# An antibody Fv against an iron-sulfur cluster assembly accessory protein

Target, an iron-sulfur cluster assembly accessory protein from unclassified Enterobacteriaceae: MKNTAKLLHLKCHQNYIGIFLTSTAYTRLLKINENNIDKKFIYLSLKKSGCLGHKYYITLFKKINNSILFFNKQIDIYIEQKNIFLIDGIIIDYEVQPFHNKFKYYNKNIQHVCGCGESFNIKNIQEK

Starting Fv (heavy chain H: and light chain L:, each numbered sequentially; target residues carry no prefix): VH: QVQLVQSGAEVKKPGSSVKVSCRASGGSIKNYIISWVRQAPGQGLEWMGGIFALVDFAHYAQKFQGRVTITADASTSTAYMELSSLRSEDTAVYYCARGPLFDYFGSGDDVGGFDYWGQGTLVTVSS VL: AIRMTQSPSSVSASVGDRVTITCRASQSVDNELAWYQQKPGKAPKLLIYSASSLQSGVPSRFSGSGSGTDFTLTISSLQPEDFATYYCQQLLGLTYTFGPGTKVDIK

Predicted starting complex, target first:
């Protein structure tokens, strides 16, 4: 009989650590796949935020360009090559609350989180 | 198979810090979260936080945020819990425990609870 | 944060009794619930994980049931070694909250 682990691992063909998901994040991503009638690709991306500089987000994209795949048997997540050092080893949770649900992201390279908890500043990391 | 051995009892003054160690045998601590749980005399179990050493990720209960630091040294298979600004109500037995495990490649073969516990470390905070 | 409650806080029982302990979470934790037994001066011992799965080496008189917010630990026929304190624990996400415990005493 199989036991469900607390963190599910998305592996990579390249020599990276991977992405780790809580069971709630995994279930939410499965639901995104079920509703993905256009067969888009799930991306974990960064965008610039006016608050502190950077924000992780999950999006769907029609094409794959210069990306690294993290996967298991049921879920594929694509990462743009330029972002890999800010994403490899990330832990993703999905916070279920009575009045809102949202993805939460935990990475050792995150500094200073803004008051909303959705953007962060990157310190001690060289962009190369 | 896994054995968790903690450092010995400590007596501390209010305002000081304590650092308790937890050495794991029978495997690498990279494959687990090592959690810290305390129990004040006559009281229940209280989860303080845990560390996933593979990615150097520590997460803490809100009550302890800012006072507790959990770290790991994978080369010695040892986790550490440091609690600062000690008060008399911090007098407790402090346990380390293995769990939860994580699922390599989505296999789902891991135990979903804290299956191995250290012997506990009594920390007494008195003036 | 997910709050956990247990009922009753204590129970007096005799050897051979059926004992039922309940645990309630402030929000759904799916099946991510564990039960522990603790005797004085000892570390807790895992009994049940994933709400209903019996840990290896635990007697079959222990059983767990429930999902979502309401969970039950049952001891079908209480033995002398079962007098202890029992804790539930939710393991959803990244925080792992214990219930306040239920003490099972000899009558």
């Amino acid at each position: 009989m199989k036991n469900t682990a607390k963190l599910l691992h998305l592996k990579c063909h390249q020599n990276y650590i991977g992405i780790f998901l809580t069971s709630t994040a995994y279930t939410r991503l499965l639901k995104i796949n079920e509703n993905n009638i256009d067969k888009k690709f799930i991306y974990l991306s960064l965008k610039k935020s006016g608050c502190l500089g950077h924000k992780y987000y999950i999006t769907l994209f029609k094409k794959i360009n210069n990306s690294i795949l993290f996967f298991n048997k049921q879920i594929d997540i694509y990462i743009e090559q330029k972002n890999i050092f800010l994403i490899d080893g990330i832990i993703i949770d999905y916070e279920v609350q009575p009045f809102h649900n949202k993805f939460k992201y935990y990475n050792k390279n995150i500094q200073h989180v803004c008051g909303c908890g959705e953007s962060f500043n990157i310190k001690n990391i060289q962009e190369k | 198979q896994v054995q968790l051995v903690q450092s010995g009892a400590e007596v501390k003054k209010p305002g000081s810090s304590v650092k308790v160690s937890c050495r794991a045998s029978g495997g690498s601590i990279k494959n687990y979260i090592i959690s810290w749980v305390r129990q004040a005399p006559g009281q229940g179990l209280e989860w303080m936080g845990g560390i996933f050493a593979l990615v150097d990720f520590a997460h803490y209960a809100q009550k302890f945020q800012g006072r507790v630091t959990i770290t790991a040294d994978a080369s010695t298979s040892t986790a550490y819990m440091e609690l600062s600004s000690l008060r008399s109500e911090d007098t407790a037995v402090y346990y380390c425990a293995r769990g939860p495990l994580f699922d390599y490649f989505g296999s789902g073969d891991d135990v979903g609870g804290f299956d191995y516990w250290g012997q506990g470390t009594l920390v007494t905070v008195s003036s | 944060a997910i709050r956990m409650t247990q009922s009753p806080s204590s129970v007096s029982a005799s050897v051979g009794d059926r004992v039922t302990i309940t645990c309630r979470a402030s929000q759904s934790v799916d099946n991510e619930l564990a039960w522990y037994q603790q005797k004085p001066g000892k570390a807790p011992k895992l009994l049940i994980y994933s709400a209903s799965s019996l840990q290896s080496g635990v007697p079959s008189r222990f059983s767990g049931s429930g999902s979502g917010t309401d969970f039950t630990l049952t001891i079908s026929s209480l033995q002398p070694e079962d007098f202890a304190t029992y804790y539930c624990q939710q393991l959803l996400g990244l925080t792992y909250t214990f219930g306040p415990g239920t003490k099972v005493d000899i009558k």

All structures and changes in binding described here are computed, and none is measured.

Mutant 1. With H:L101T, L:S53Y and L:L91R, predicted affinity falls sharply from the starting design. No reliable pose emerges. In the start, H:L101 forms a backbone hydrogen bond with target K6, while L:L91 rests against that lysine and hydrogen-bonds to it through the backbone. L:S53 only grazes M1. An arginine beside K6 would bring like charges together, a plausible cost, though the other edits may contribute. The starting design remains the current lead.

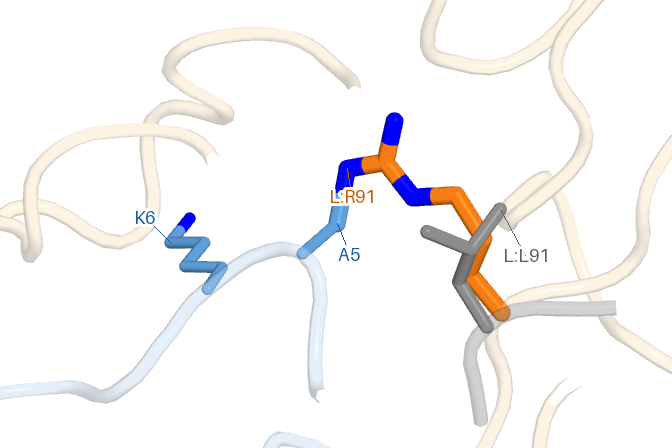
L:L91R near target A5 and K6, with the old side chain in gray, the new one in orange and target residues in blue. Dashes in these pictures mark polar contacts in a single prediction; some don't hold up in repeat predictions, and the text doesn't count them.

Mutant 2. The pair H:L101G and L:S50H is predicted to improve binding. The backbone hydrogen bond from H:101 moves from target K6 to L7, perhaps because glycine lets CDR-H3 settle differently against this strand. In CDR-L2, H:101's partner edit places L:H50 against T4, where serine had no lasting contact. L:E32 also gains a hydrogen bond to S23. Either edit could account for the gain, and both are carried forward in the current lead.

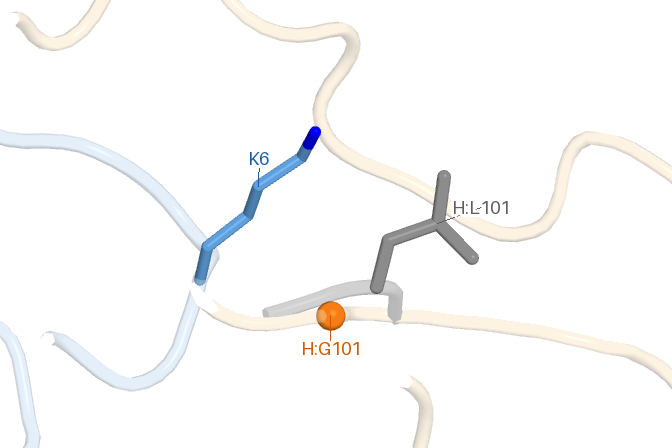
H:L101G beside target K6.

Mutant 3. H:F57H, H:D103P and H:G106S together are computed to be unfavorable. H:D103 pairs its backbone with target L7 and H9, whereas proline only brushes K6 and L7. Proline has no amide hydrogen and restricts the main chain, so disrupted strand pairing is a likely cause. H:H57 keeps the phenylalanine's contacts with I91 and Y106, although with a more polar ring. H:S106 loses the glycine's faint contact with L8 and N72. None of these edits is kept.

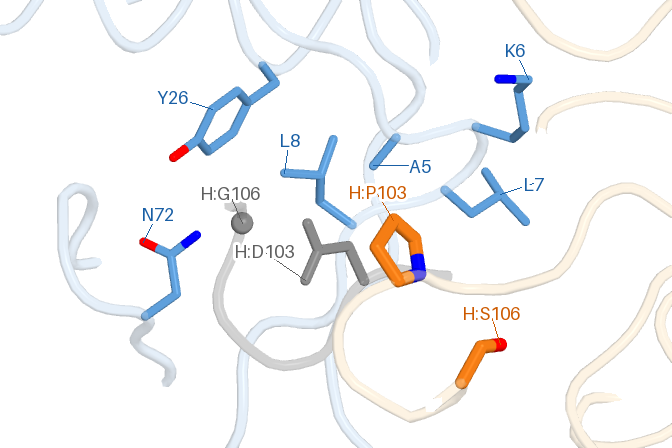
H:D103P and H:G106S, with target A5, K6, L7, L8, Y26 and N72.

Mutant 4. Predicted affinity decreases with H:S107N and H:G108D. Neither serine nor asparagine at H:107 holds a contact with the target, and H:108 loses only a marginal approach to K2. The contacts do little to explain the result. Replacing glycine may restrict the shapes open to CDR-H3, but that is an inference. Mutant 2 is still the current lead.

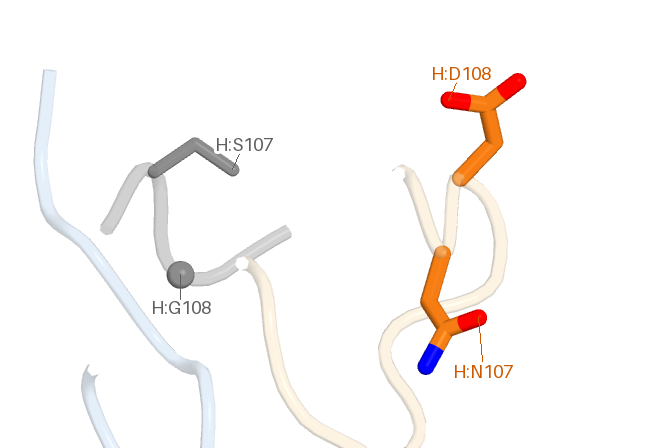
H:G108D and H:S107N, with the old binder laid onto the new pose and no target residue close enough to draw.

Mutant 5. On introducing H:F52L and H:G101E, the modelled interface deteriorates severely. The complex has no dependable pose. In the current lead, H:F52 of CDR-H2 covers a hydrophobic patch formed by target L7, F20 and I91, which leucine may fill less well than a flat ring. Glutamate at H:101 adds bulk and charge where the backbone bonds to L7. Their effects cannot be separated, and both are dropped.

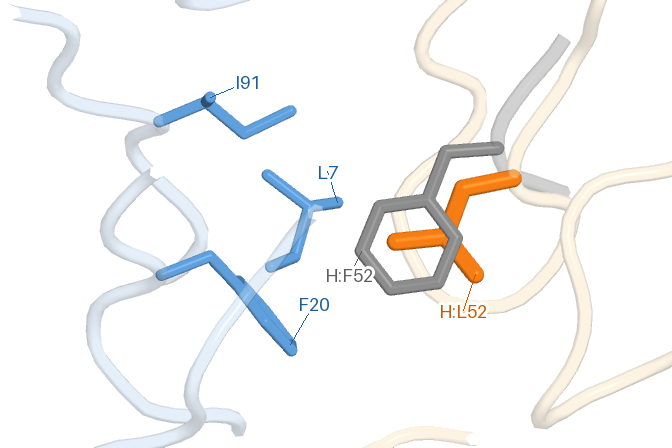
H:F52L at target L7, F20 and I91.

Mutant 6. H:V111S with L:L94E is predicted to impair binding greatly. The model finds no convincing placement for the Fv. H:V111 has only a glancing contact with target K6, but L:L94 in CDR-L3 nestles against T22, I91 and Y106. The latter edit is the stronger suspect, since it would put a carboxylate on a largely nonpolar surface with acidic D93 and E95 nearby. The current lead is unchanged.

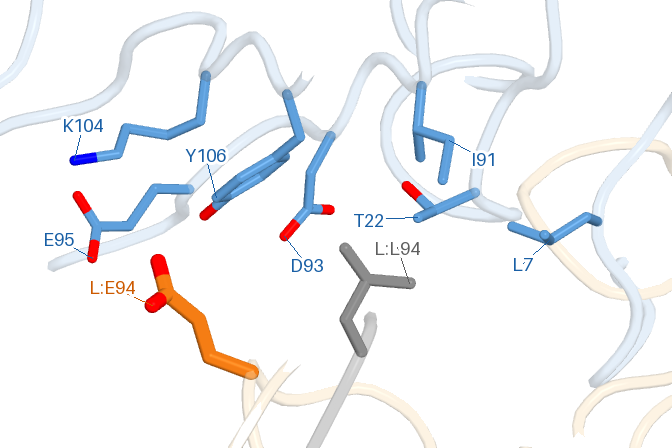
L:L94E, with the variant laid onto the earlier design's pose, near target L7, T22, I91, D93, E95, K104 and Y106.

Mutant 7. Combining H:F52V and H:Y104Q makes predicted affinity fall steeply. No trustworthy pose remains. Both edits remove an aromatic ring from the interface: H:F52 lies on target L7, F20 and I91, and H:Y104 on H9 and K11. Valine is much shorter than phenylalanine, and glutamine offers less flat surface than tyrosine. As in mutant 5, the result is consistent with a need for a ring at H:52, without isolating it. Neither edit is retained.

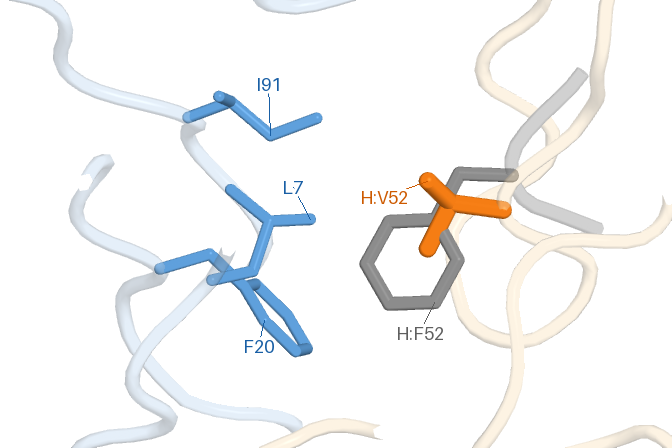
H:F52V at target L7, F20 and I91.

Mutant 8. The edits H:D56E and H:G101F are computed to be highly unfavorable. The binding geometry becomes uncertain. H:D56 lies against target K108, and glutamate preserves its charge while lengthening the side chain. The more drastic change is at H:101, where a phenyl ring could disturb the backbone pairing with L7. The starting leucine did allow a pose, so glycine is not the only residue that fits. Mutant 2 stays in place.

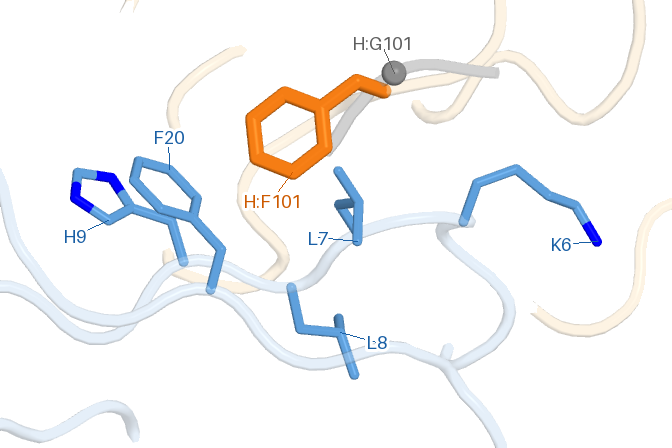
H:G101F with target K6, L7, L8, H9 and F20.

Mutant 9. A large decrease in predicted affinity follows H:Y32D and H:H59G. No pose can be assigned with confidence. H:Y32 in CDR-H1 has no persistent target contact, and H:H59 in CDR-H2 only skims Y106, so direct contacts do not account for a loss this large. These side chains may instead support the shapes of the binding loops. Both edits are discarded.

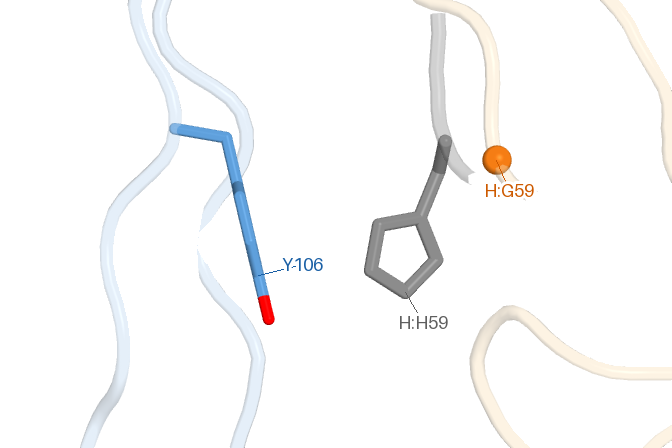
H:H59G near target Y106.

Mutant 10. Under H:F57L, H:G101R and H:D110N, the modelled interface deteriorates badly. Again the Fv has no reliable pose. In the current lead, H:F57 rests on target I91 and Y106, H:G101 bonds to the L7 backbone, and H:D110 forms a salt bridge with K6. The edits remove a ring, neutralize the partner of K6 and add a positive charge near that lysine. Any of these could be costly, and none is carried forward.

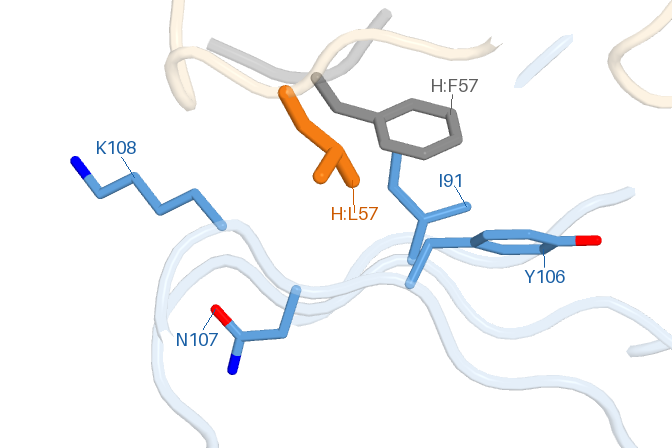
H:F57L with target I91, Y106, N107 and K108.

Mutant 11. Predicted affinity rises with H:F105N, H:S107G and L:D30W. Where L:D30 had no stable contact, tryptophan extends from CDR-L1 onto the helical target residues S23, T24 and T27. Its broad ring suits a surface of small side chains, and neighboring L:N31 now reaches N3. H:N105 gives up the phenylalanine's contact with K73 and only grazes K11, while H:107 stays clear of the target. The added helix contact is the most evident explanation, although it is not tested alone. All three edits enter the current lead.

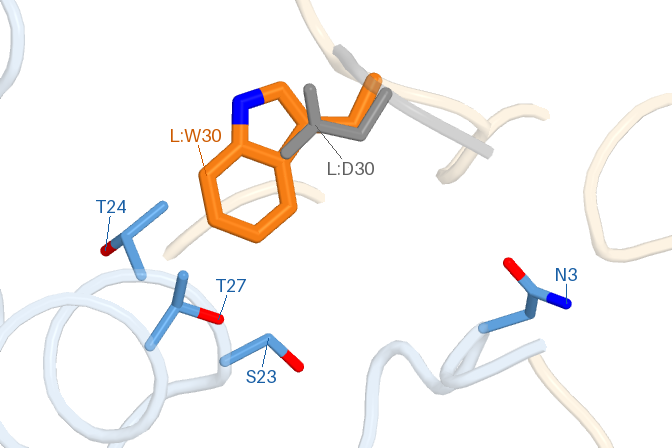
L:D30W with target N3, S23, T24 and T27.

Mutant 12. Together, H:F102W and L:L92F are predicted to impair binding substantially. H:W102 still lies against target L7 and F20, and L:F92 against T24, just as the smaller residues did. Elsewhere, H:H59 loses contact with Y106. The larger rings find no new partners and may nudge the Fv out of position, but the contacts explain the size of the loss poorly. Mutant 11 remains the current lead.

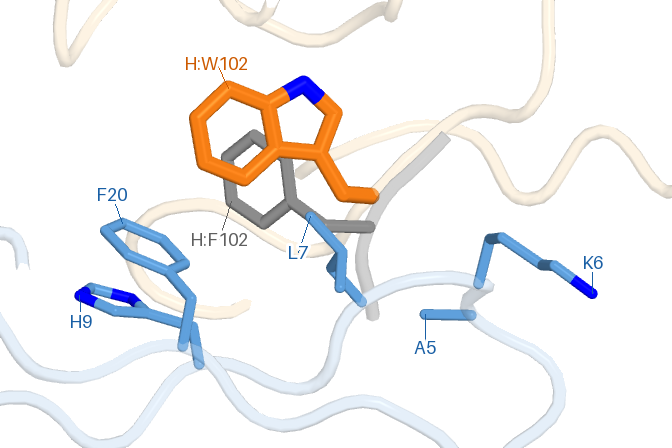
H:F102W among target A5, K6, L7, H9 and F20.

Mutant 13. H:I33L, H:P100Y and L:G93S bring a steep drop in predicted affinity. No credible pose is obtained. H:P100 sits against target A5, just before the stretch of CDR-H3 that pairs with L7, and tyrosine would add bulk while removing proline's backbone constraint. H:I33 makes no regular target contact, and L:G93 lightly touches T22 and D93. A change in loop shape is plausible, but the responsible edit is unknown. None is kept.

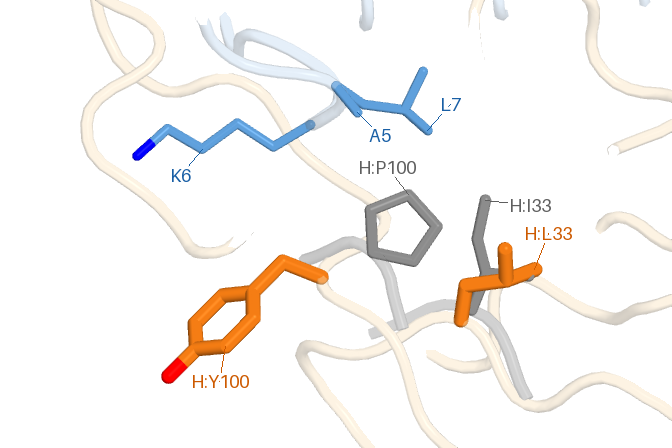
H:P100Y and H:I33L, with the variant laid onto the earlier design's pose, near target A5, K6 and L7.

Mutant 14. With H:F52Y, H:D103E and L:H50G, the modelled interface improves. H:Y52 keeps an aromatic ring on target L7 and I91, though it no longer contacts F20. H:E103 retains the aspartate's backbone bond with L7 and its contact with K6, and the longer residue also reaches L8 and H9. L:G50 gives up the histidine's contact with T4, and L:E32 loses a hydrogen bond to the T4 backbone. Wider coverage of the strand may outweigh these losses, and the histidine from mutant 2 appears dispensable here. All three edits are kept.

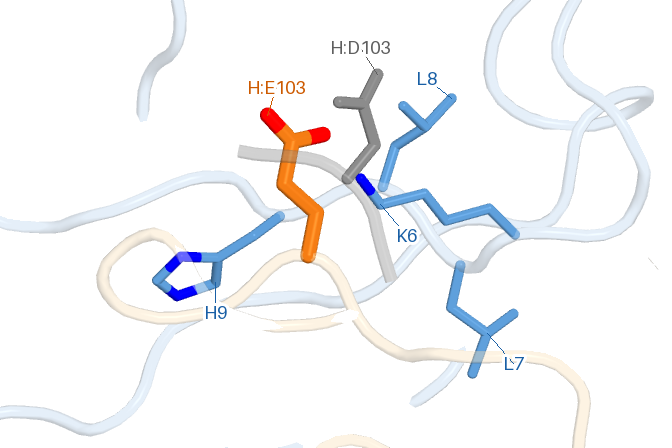
H:D103E alongside target K6, L7, L8 and H9.

Mutant 14 is the best design overall. It differs from the start by H:F52Y, H:L101G, H:D103E, H:F105N, H:S107G, L:D30W and L:S50G. Its predicted binding is much better than that of the start, with moderate confidence in the modelled interface.

Final Fv: VH: QVQLVQSGAEVKKPGSSVKVSCRASGGSIKNYIISWVRQAPGQGLEWMGGIYALVDFAHYAQKFQGRVTITADASTSTAYMELSSLRSEDTAVYYCARGPGFEYNGGGDDVGGFDYWGQGTLVTVSS VL: AIRMTQSPSSVSASVGDRVTITCRASQSVWNELAWYQQKPGKAPKLLIYGASSLQSGVPSRFSGSGSGTDFTLTISSLQPEDFATYYCQQLLGLTYTFGPGTKVDIK

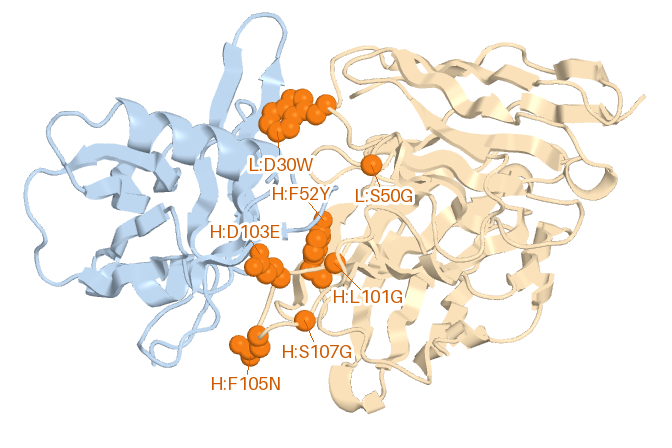
The whole final complex, with the target in pale blue, the binder in pale orange and side chains that differ from the start as orange spheres.

The predictions favor a CDR-H3 that runs along target K6 to H9, with backbone bonds to L7 from glycine at H:101 and glutamate at H:103. They favor keeping H:P100 against A5, and the acidic H:D110 and the backbone of H:G108 as partners for K6.

The surface formed by target L7, F20, I91 and Y106 is best served in these models by aromatic and aliphatic side chains: tyrosine or phenylalanine at H:52, together with H:L54, H:V55, H:F57, H:F102 and L:L94. H:Y104 extends this coverage to H9 and I17. On the target helix, the favored arrangement is tryptophan at L:30, leucine at L:92 and a hydrogen bond from L:E32 to S23.

The predictions argue against positive charge near K6, a carboxylate at L:94, proline at H:103, smaller aliphatic residues at H:52, and charged or aromatic residues at H:101. Enlarging H:100, H:102 or L:92 also accompanies large computed losses. Every mutant combines edits, so these preferences are inferences about each position.